Interviewer: A proline flanked by tyrosine and methionine marks this site on the peroxiredoxin of a Candidatus Bathyarchaeota archaeon.

The target sequence is: MNILFAVSSPRILVHLMGMVRAAKDRGHEVVIFFNEESVKLLTQYPMLTELDVEMLACQTTCTYLGIEEKDLIPGARMTSMAEMVMLIEEKERTLFLG

The starting nanobody is: QVQLVESGGALVQPGGSLRLSCAASGFTGRVLQMSWYRQAPGKEREWVAAIGARSDYTSYEDSVKGRFTISRDDARNTVYLQMNSLKPEDTAVYYCARYVLDGDYLYDYWGQGTQVTVSS

Predicted complex (target, then binder):
């Protein structure tokens, strides 16, 4: 199953990692999209690289917060809302975490 | 018994330096990351710096970049924060945090804190 996790709050870090690991253990393909304050997780938590999943940061939010792509942990990249809409249409399931 | 113990906090003058230590004992499981946080009187706890447990990736809050350096000594299970060019706004209780994967679960552990005061 192809699953998109859409995250908007940094307060759910521990739960996010647990849910993503469980999905990967069940053989699902996982992408995480970080929006709003949650994009800061991609500058503060290198342990997220241990998930070995595609991690996308909302470009507009990063620009507003003064975060450049070079500030992101390895394996994370910026993306647009247009790509996020395409991911929602492509993925079999989207989980909104906030 | 798992334990994180911070030490090295002191009273220093502006422009001074301190080195904080966070010694870990009793942990099982795989350490993923160590971090420093601080909390000034009347303010929310804020992130200061992070270091990966298996990588050389480090990151810093903007106001401490170029002044603070996080490092680790894996043989001693200790993480350090070298603080240079200290300013009065760096006054806070400094906490270390350790993120550990044990089985299928991620745990966060915190020390009791060490006081840093920057004042003339």
């Amino acid at each position: 199953m192809n699953i998109l996790f859409a995250v908007s709050s940094p307060r759910i870090l521990v739960h996010l990692m647990g849910m993503v690991r469980a999905a990967k253990d069940r053989g699902h393909e996982v992408v995480i999209f970080f929006n709003e304050e949650s994009v800061k997780l991609l500058t503060q938590y290198p342990m997220l690289t241990e998930l070995d999943v595609e991690m996308l940061a909302c470009q507009t939010t990063c620009t507003y917060l003064g975060i450049e792509e070079k500030d992101l942990i390895p394996g994370a990249r910026m993306t647009s809302m247009a790509e996020m809409v395409m991911l929602i249409e492509e993925k079999e399931r989207t989980l909104f975490l906030g | 018994q798992v334990q994180l113990v911070e030490s090295g906090g002191a009273l220093v003058q502006p422009g001074g330096s301190l080195r904080l230590s966070c010694a870990a004992s009793g942990f099982t499981g795989r350490v993923l990351q160590m971090s420093w946080y601080r909390q000034a009187p009347g303010k929310e706890r804020e992130w200061v710096a992070a270091i990966g447990a298996r990588s050389d990736y480090t990151s810093y809050e903007d106001s401490v970049k170029g002044r603070f350096t996080i490092s680790r000594d894996d043989a001693r299970n200790t993480v350090y924060l070298q603080m240079n060019s200290l300013k009065p706004e760096d006054t806070a209780v400094y906490y270390c945090a350790r993120y550990v994967l044990d089985g299928d679960y991620l745990y966060d552990y915190w020390g009791q804190g060490t006081q840093v005061t920057v004042s003339s």

Numbering each chain sequentially, how do they meet?

Designer: The nanobody's three binding loops, CDR1 to CDR3, and part of its framework cover target Tyr45, Pro46, Met47 and their surroundings. All structures and binding effects here are computed, and would take experiments to confirm.

Interviewer: What does Arg30Tyr do in CDR1?

Designer: Binder Arg30 forms a salt bridge with target Glu50 but lies near the target's positive Arg21. Tyrosine is expected to hurt badly. No reliable binding arrangement emerges, possibly because the positive charge is gone or the ring fits poorly.

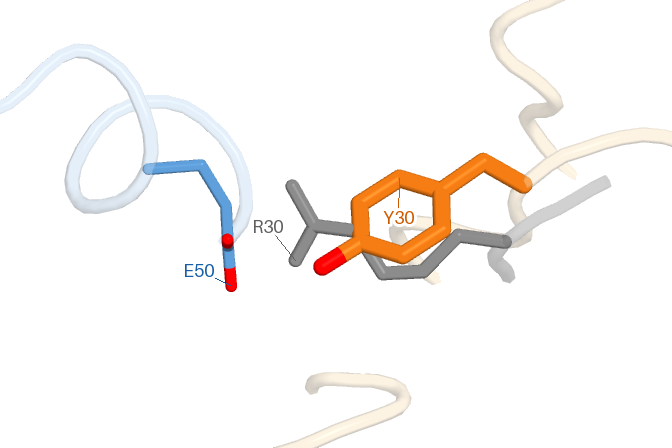
Arg30Tyr beside target Glu50, with the old side chain gray, the new one orange and target residues blue. Only one of the repeated predictions is pictured each time, with dashes for its possible hydrogen bonds; a bond that most other predictions lack is treated as absent in the text.

Interviewer: And Gly52Asn in CDR2?

Designer: The glycine only grazes target Pro46. Asparagine is expected to help, and this design becomes the reference, the best so far, on which further mutations build. The new side chain rests against Pro46, probably filling empty space.

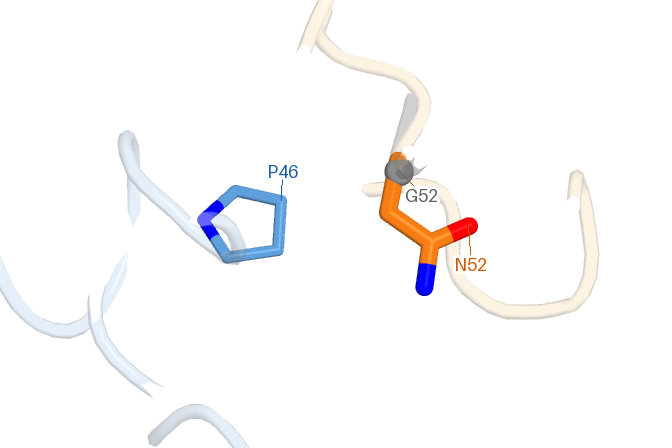
Gly52Asn beside target Pro46.

Interviewer: What about Ser55Thr/Tyr105Gln?

Designer: Neither original residue, in CDR2 and CDR3 respectively, holds a steady contact. The pair is expected to help and joins the reference. Thr55 brushes target Glu50, and Gln105 brushes target Val14. Binder Asn52 gains hydrogen bonds to Glu50 and the Pro46 backbone, while binder Trp47 meets target Thr43. The interface may settle more snugly, though this design alone cannot apportion credit.

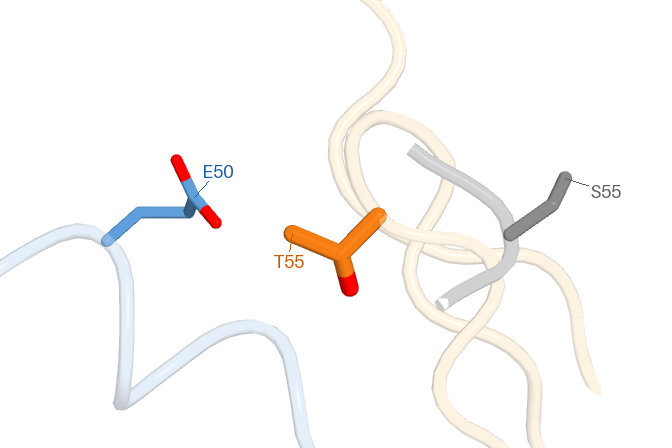
Ser55Thr near target Glu50, with the old binder laid onto the new pose.

Interviewer: How does Tyr57Gly fare?

Designer: This CDR2 tyrosine lies against target Pro46, Ile73 and Pro74 and hydrogen-bonds to the Leu72 backbone. Its removal is expected to hurt severely. The complex becomes uncertain, probably because glycine cannot cover that nonpolar patch.

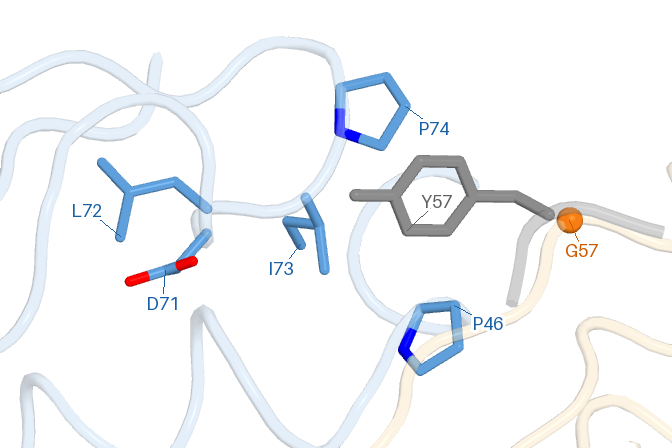
Tyr57Gly with target Pro46, Leu72, Ile73 and Pro74.

Interviewer: And Arg54Ile, in the same loop?

Designer: The arginine leans on target Glu50 and forms a salt bridge with it. Isoleucine is expected to hurt greatly. No convincing pose remains, plausibly because a branched hydrocarbon cannot pair with the acid.

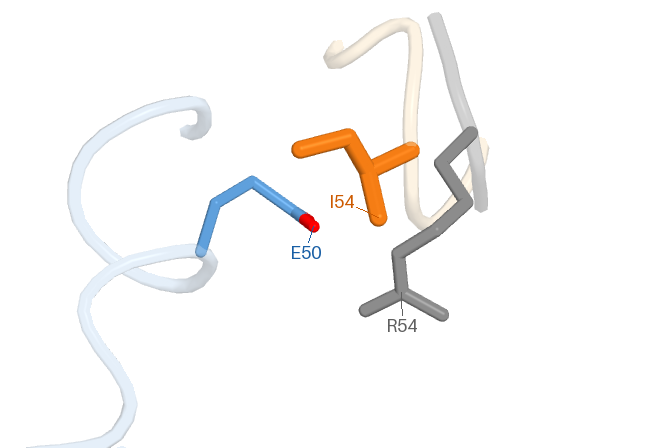
Arg54Ile near target Glu50, overlaid on the earlier pose.

Interviewer: What about Arg54Pro?

Designer: It replaces the same partner of target Glu50, and is also expected to hurt greatly. The binder's placement is unresolved. Proline lacks the charge too, and may additionally constrain the loop.

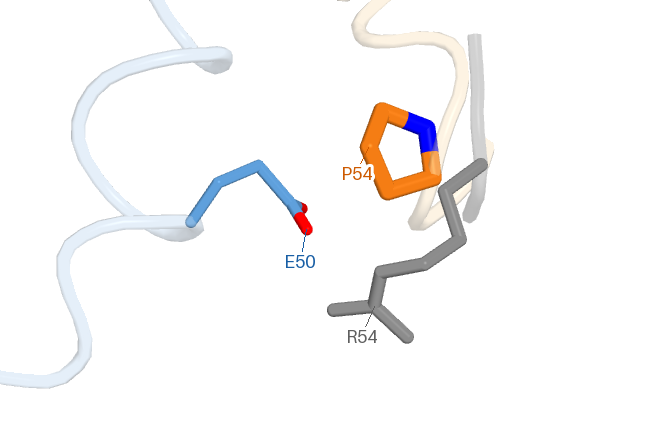
Arg54Pro near target Glu50, overlaid on the earlier pose.

Interviewer: What happens with Asn52Tyr/Tyr57Phe?

Designer: Asn52 hydrogen-bonds to target Pro46 and Glu50, and Tyr57 to the target's Leu72 backbone. Together the mutations are expected to hurt. Tyr52 spreads across target Pro46, Met47, Thr49 and Glu50, keeping only the Glu50 hydrogen bond, while Phe57 keeps its packing but loses its bond. Binder Leu32 replaces Arg54 in packing against Glu50. The lost backbone bonds may outweigh the extra contact, but neither mutation is isolated.

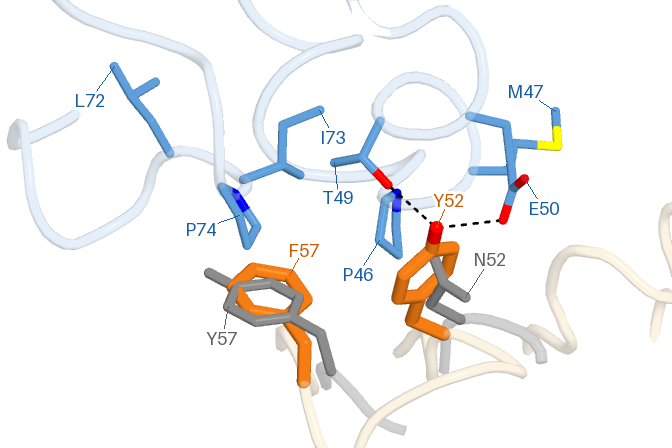
Asn52Tyr/Tyr57Phe with target Pro46, Met47, Thr49, Glu50 and Leu72 through Pro74.

Interviewer: And Gln33Tyr in CDR1?

Designer: The glutamine hydrogen-bonds to the backbone of target Gln44 and Met47 while nestling against Tyr45, Pro46 and Met47. Tyrosine is expected to hurt badly. No dependable pose appears; a rigid ring probably cannot reproduce the amide's bonds.

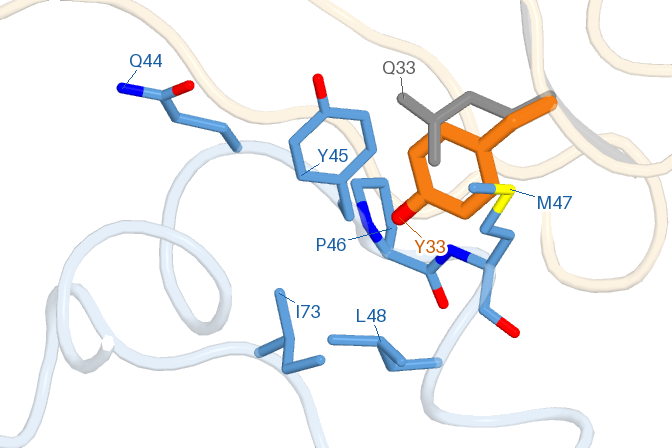
Gln33Tyr with target Gln44 through Leu48, overlaid on the earlier pose.

Interviewer: What does Tyr99Met do in CDR3?

Designer: The ring sits against target Tyr45 and Met47. Methionine is expected to hurt substantially. The binder finds no clear placement, suggesting that a flexible chain substitutes poorly for a flat aromatic face.

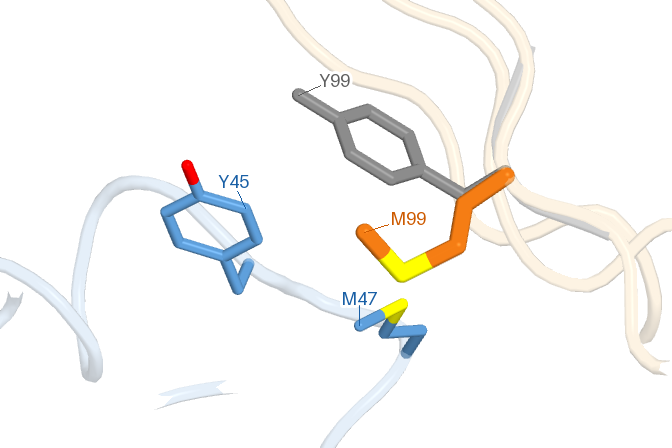
Tyr99Met beside target Tyr45 and Met47.

Interviewer: And Gln33His/Leu101Glu?

Designer: Gln33 holds the target backbone around Pro46, and Leu101 in CDR3 touches target Arg21. The combination is expected to hurt severely, leaving no trustworthy pose. Losing the glutamine's bonds could explain it, but either mutation may contribute.

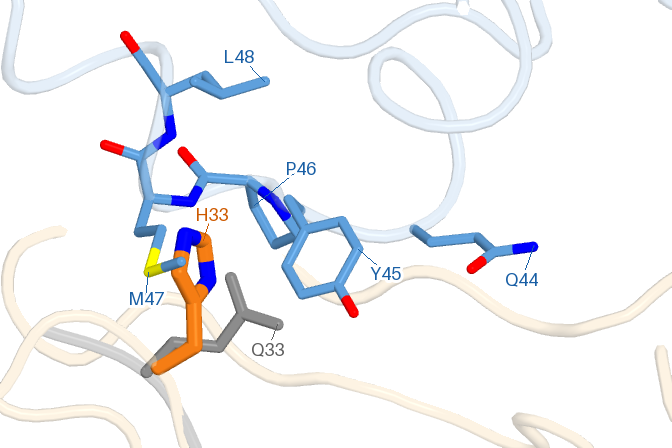
Gln33His with target Gln44 through Leu48, overlaid on the earlier pose.

Interviewer: How about Asp104Gly?

Designer: In the reference, this CDR3 aspartate forms a salt bridge with target Arg21 but sits near the target's negative Asp25. The mutation is expected to make little difference, so the reference stays. Glycine just skims Arg21; losing an attraction and a repulsion together may cancel out.

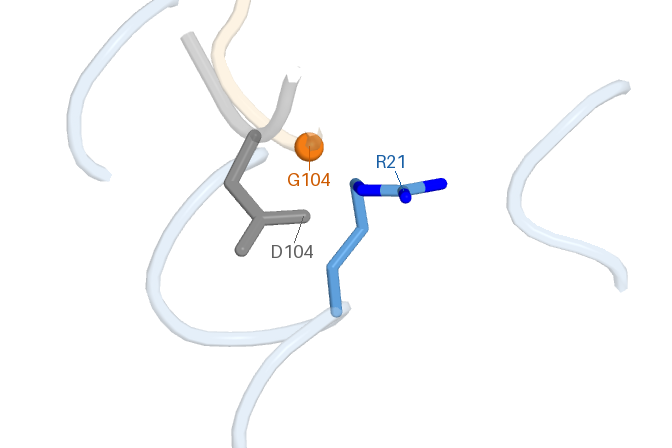
Asp104Gly beside target Arg21.

Interviewer: And Asp56Gly?

Designer: This CDR2 aspartate has no lasting target contact. Glycine is expected to help and enters the reference. It has no lasting contact either, so the contacts don't explain the gain.

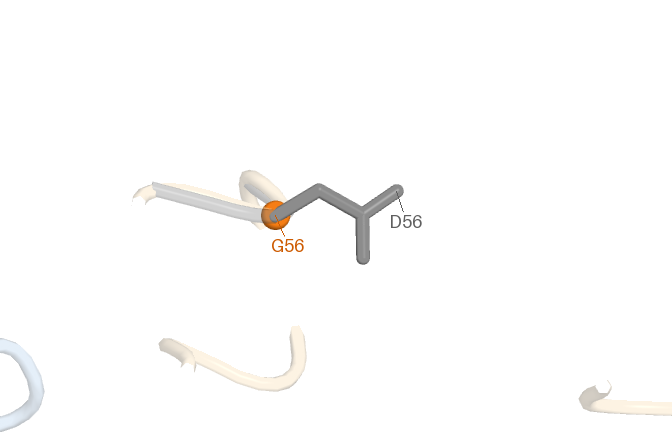
Asp56Gly, with no target residue close enough to draw.

Interviewer: What does Thr55Ser do?

Designer: The threonine lightly touches target Glu50. Returning to serine is expected to hurt. That touch disappears, as does binder Arg54's packing against Glu50, although binder Asn52 gains a hydrogen bond to target Thr49. Threonine's extra methyl may help position the loop.

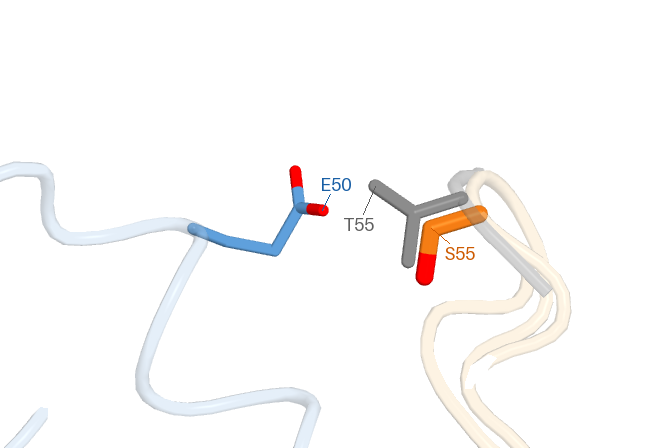
Thr55Ser near target Glu50.

Interviewer: And Arg54Lys/Tyr99Phe?

Designer: Arg54 pairs with target Glu50, and Tyr99 covers target Tyr45 and Met47. The double mutation is expected to hurt. Phe99 preserves the packing, but Lys54 scarcely reaches Glu50, and binder Asn52 loses its bond to that acid. This points toward the lysine without isolating it.

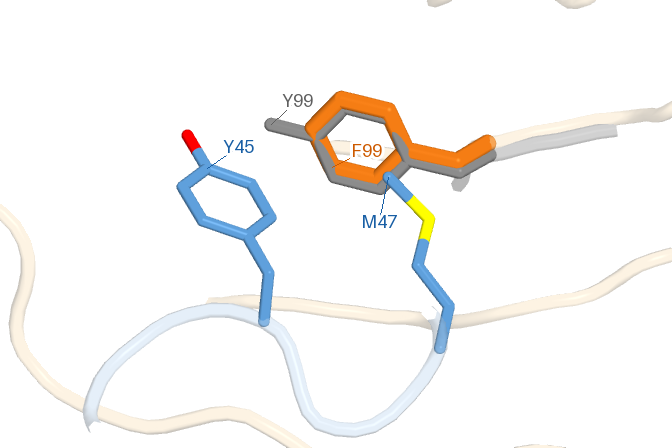
Tyr99Phe beside target Tyr45 and Met47.

Interviewer: What about Leu106Asp in CDR3?

Designer: The leucine contacts target Val14 and Met17. Aspartate is expected to be roughly neutral and is not carried forward. It keeps Met17, loses Val14 and forms a salt bridge with target Arg21, perhaps an even trade.

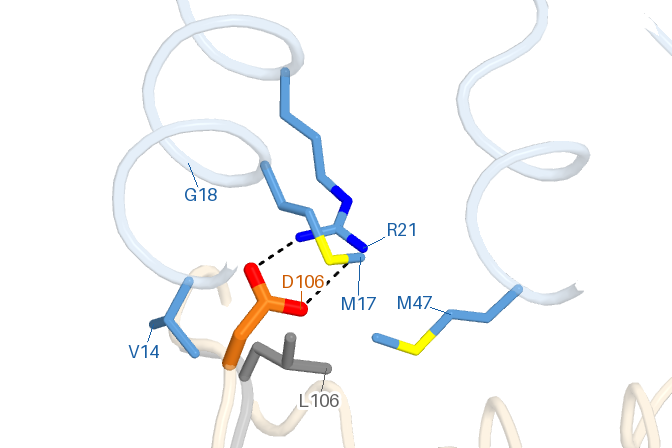
Leu106Asp with target Val14, Met17 and Arg21.

Interviewer: And Leu32Arg in CDR1?

Designer: This leucine rests on target Met47. Arginine is expected to hurt greatly. It still touches Met47, as binder Leu106 now does, but brings a positive charge near target Arg21, making repulsion a likely cause.

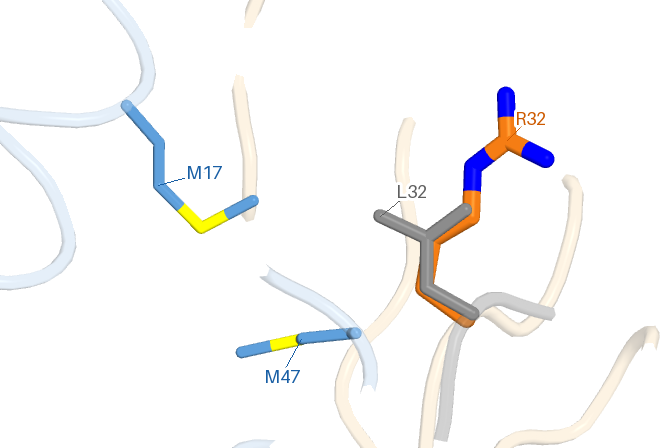
Leu32Arg with target Met17 and Met47.

Interviewer: How does Tyr99Thr fare?

Designer: Again the ring against target Tyr45 and Met47 is replaced. Threonine is expected to hurt badly. No credible pose results, probably because it is too short to span those residues.

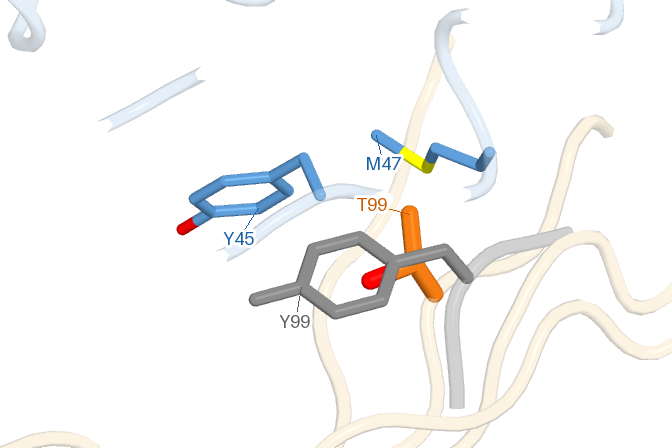
Tyr99Thr beside target Tyr45 and Met47.

Interviewer: And Arg30Lys?

Designer: In the current reference, binder Arg30 remains near target Arg21 but no longer pairs with Glu50. Lysine is expected to change little, and arginine stays. Lysine makes no persistent contact, suggesting there is little here to lose while the side chain remains flexible and positive.

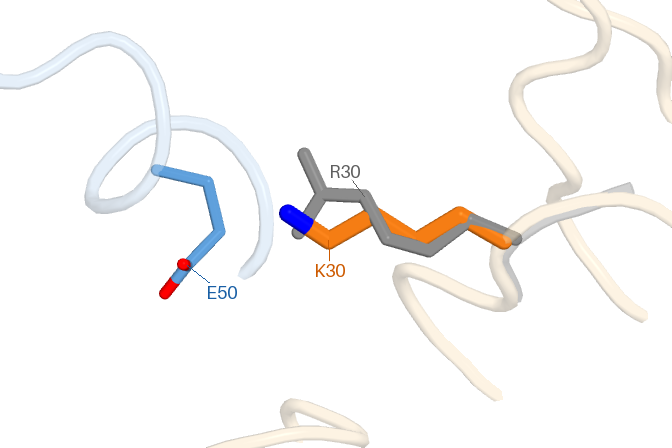
Arg30Lys with target Glu50.

Interviewer: What about Gln33Asn?

Designer: The glutamine still bonds to the backbone of target Gln44 and Met47. Asparagine is expected to hurt severely, and the pose becomes uncertain. It offers the same amide on a chain one carbon shorter, so reach probably matters.

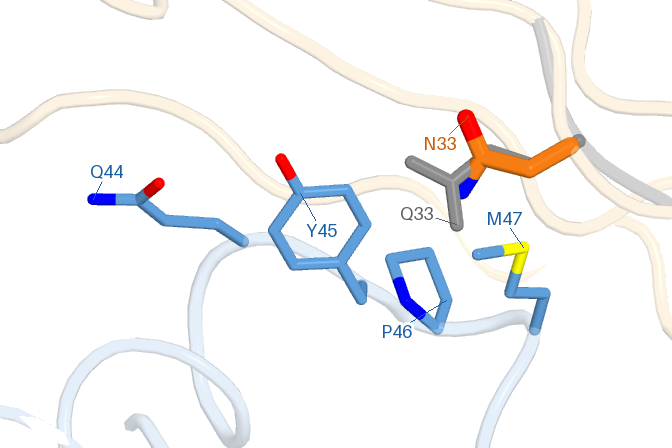
Gln33Asn with target Gln44 through Met47, overlaid on the earlier pose.

Interviewer: Which design comes out best overall?

Designer: Gly52Asn/Ser55Thr/Asp56Gly/Tyr105Gln is predicted to bind far better than the start, with moderate confidence in its interface.

Its sequence is: QVQLVESGGALVQPGGSLRLSCAASGFTGRVLQMSWYRQAPGKEREWVAAINARTGYTSYEDSVKGRFTISRDDARNTVYLQMNSLKPEDTAVYYCARYVLDGDQLYDYWGQGTQVTVSS

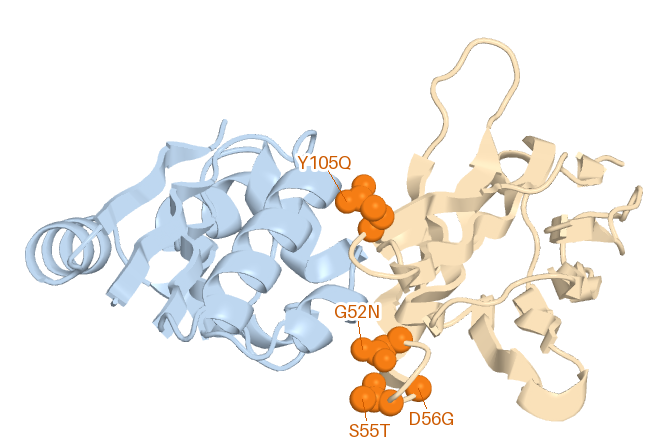
The whole final complex, with the target pale blue, the binder pale orange and side chains that differ from the start as orange spheres.

Interviewer: What does this target want from a binder?

Designer: The predictions favor a close fit around target Tyr45, Pro46 and Met47. On the binder, that means glutamine at 33 to reach the backbone, an aromatic ring at 99, nonpolar leucine at 32, and tyrosine at 57 to bridge target Pro46, Ile73 and Pro74. Facing target Glu50, they favor Arg54's salt bridge and Asn52's hydrogen bond, supported by Thr55, with Gly56 preferred for reasons the contacts leave open.

Binder positions 104 and 106 tolerate the substitutions tried, and 30 accepts lysine, though tyrosine fares poorly there in the starting design. The predictions argue against shortening or enlarging Gln33, removing the rings at 57 or 99, replacing Arg54, or putting a positive charge at 32, near target Arg21.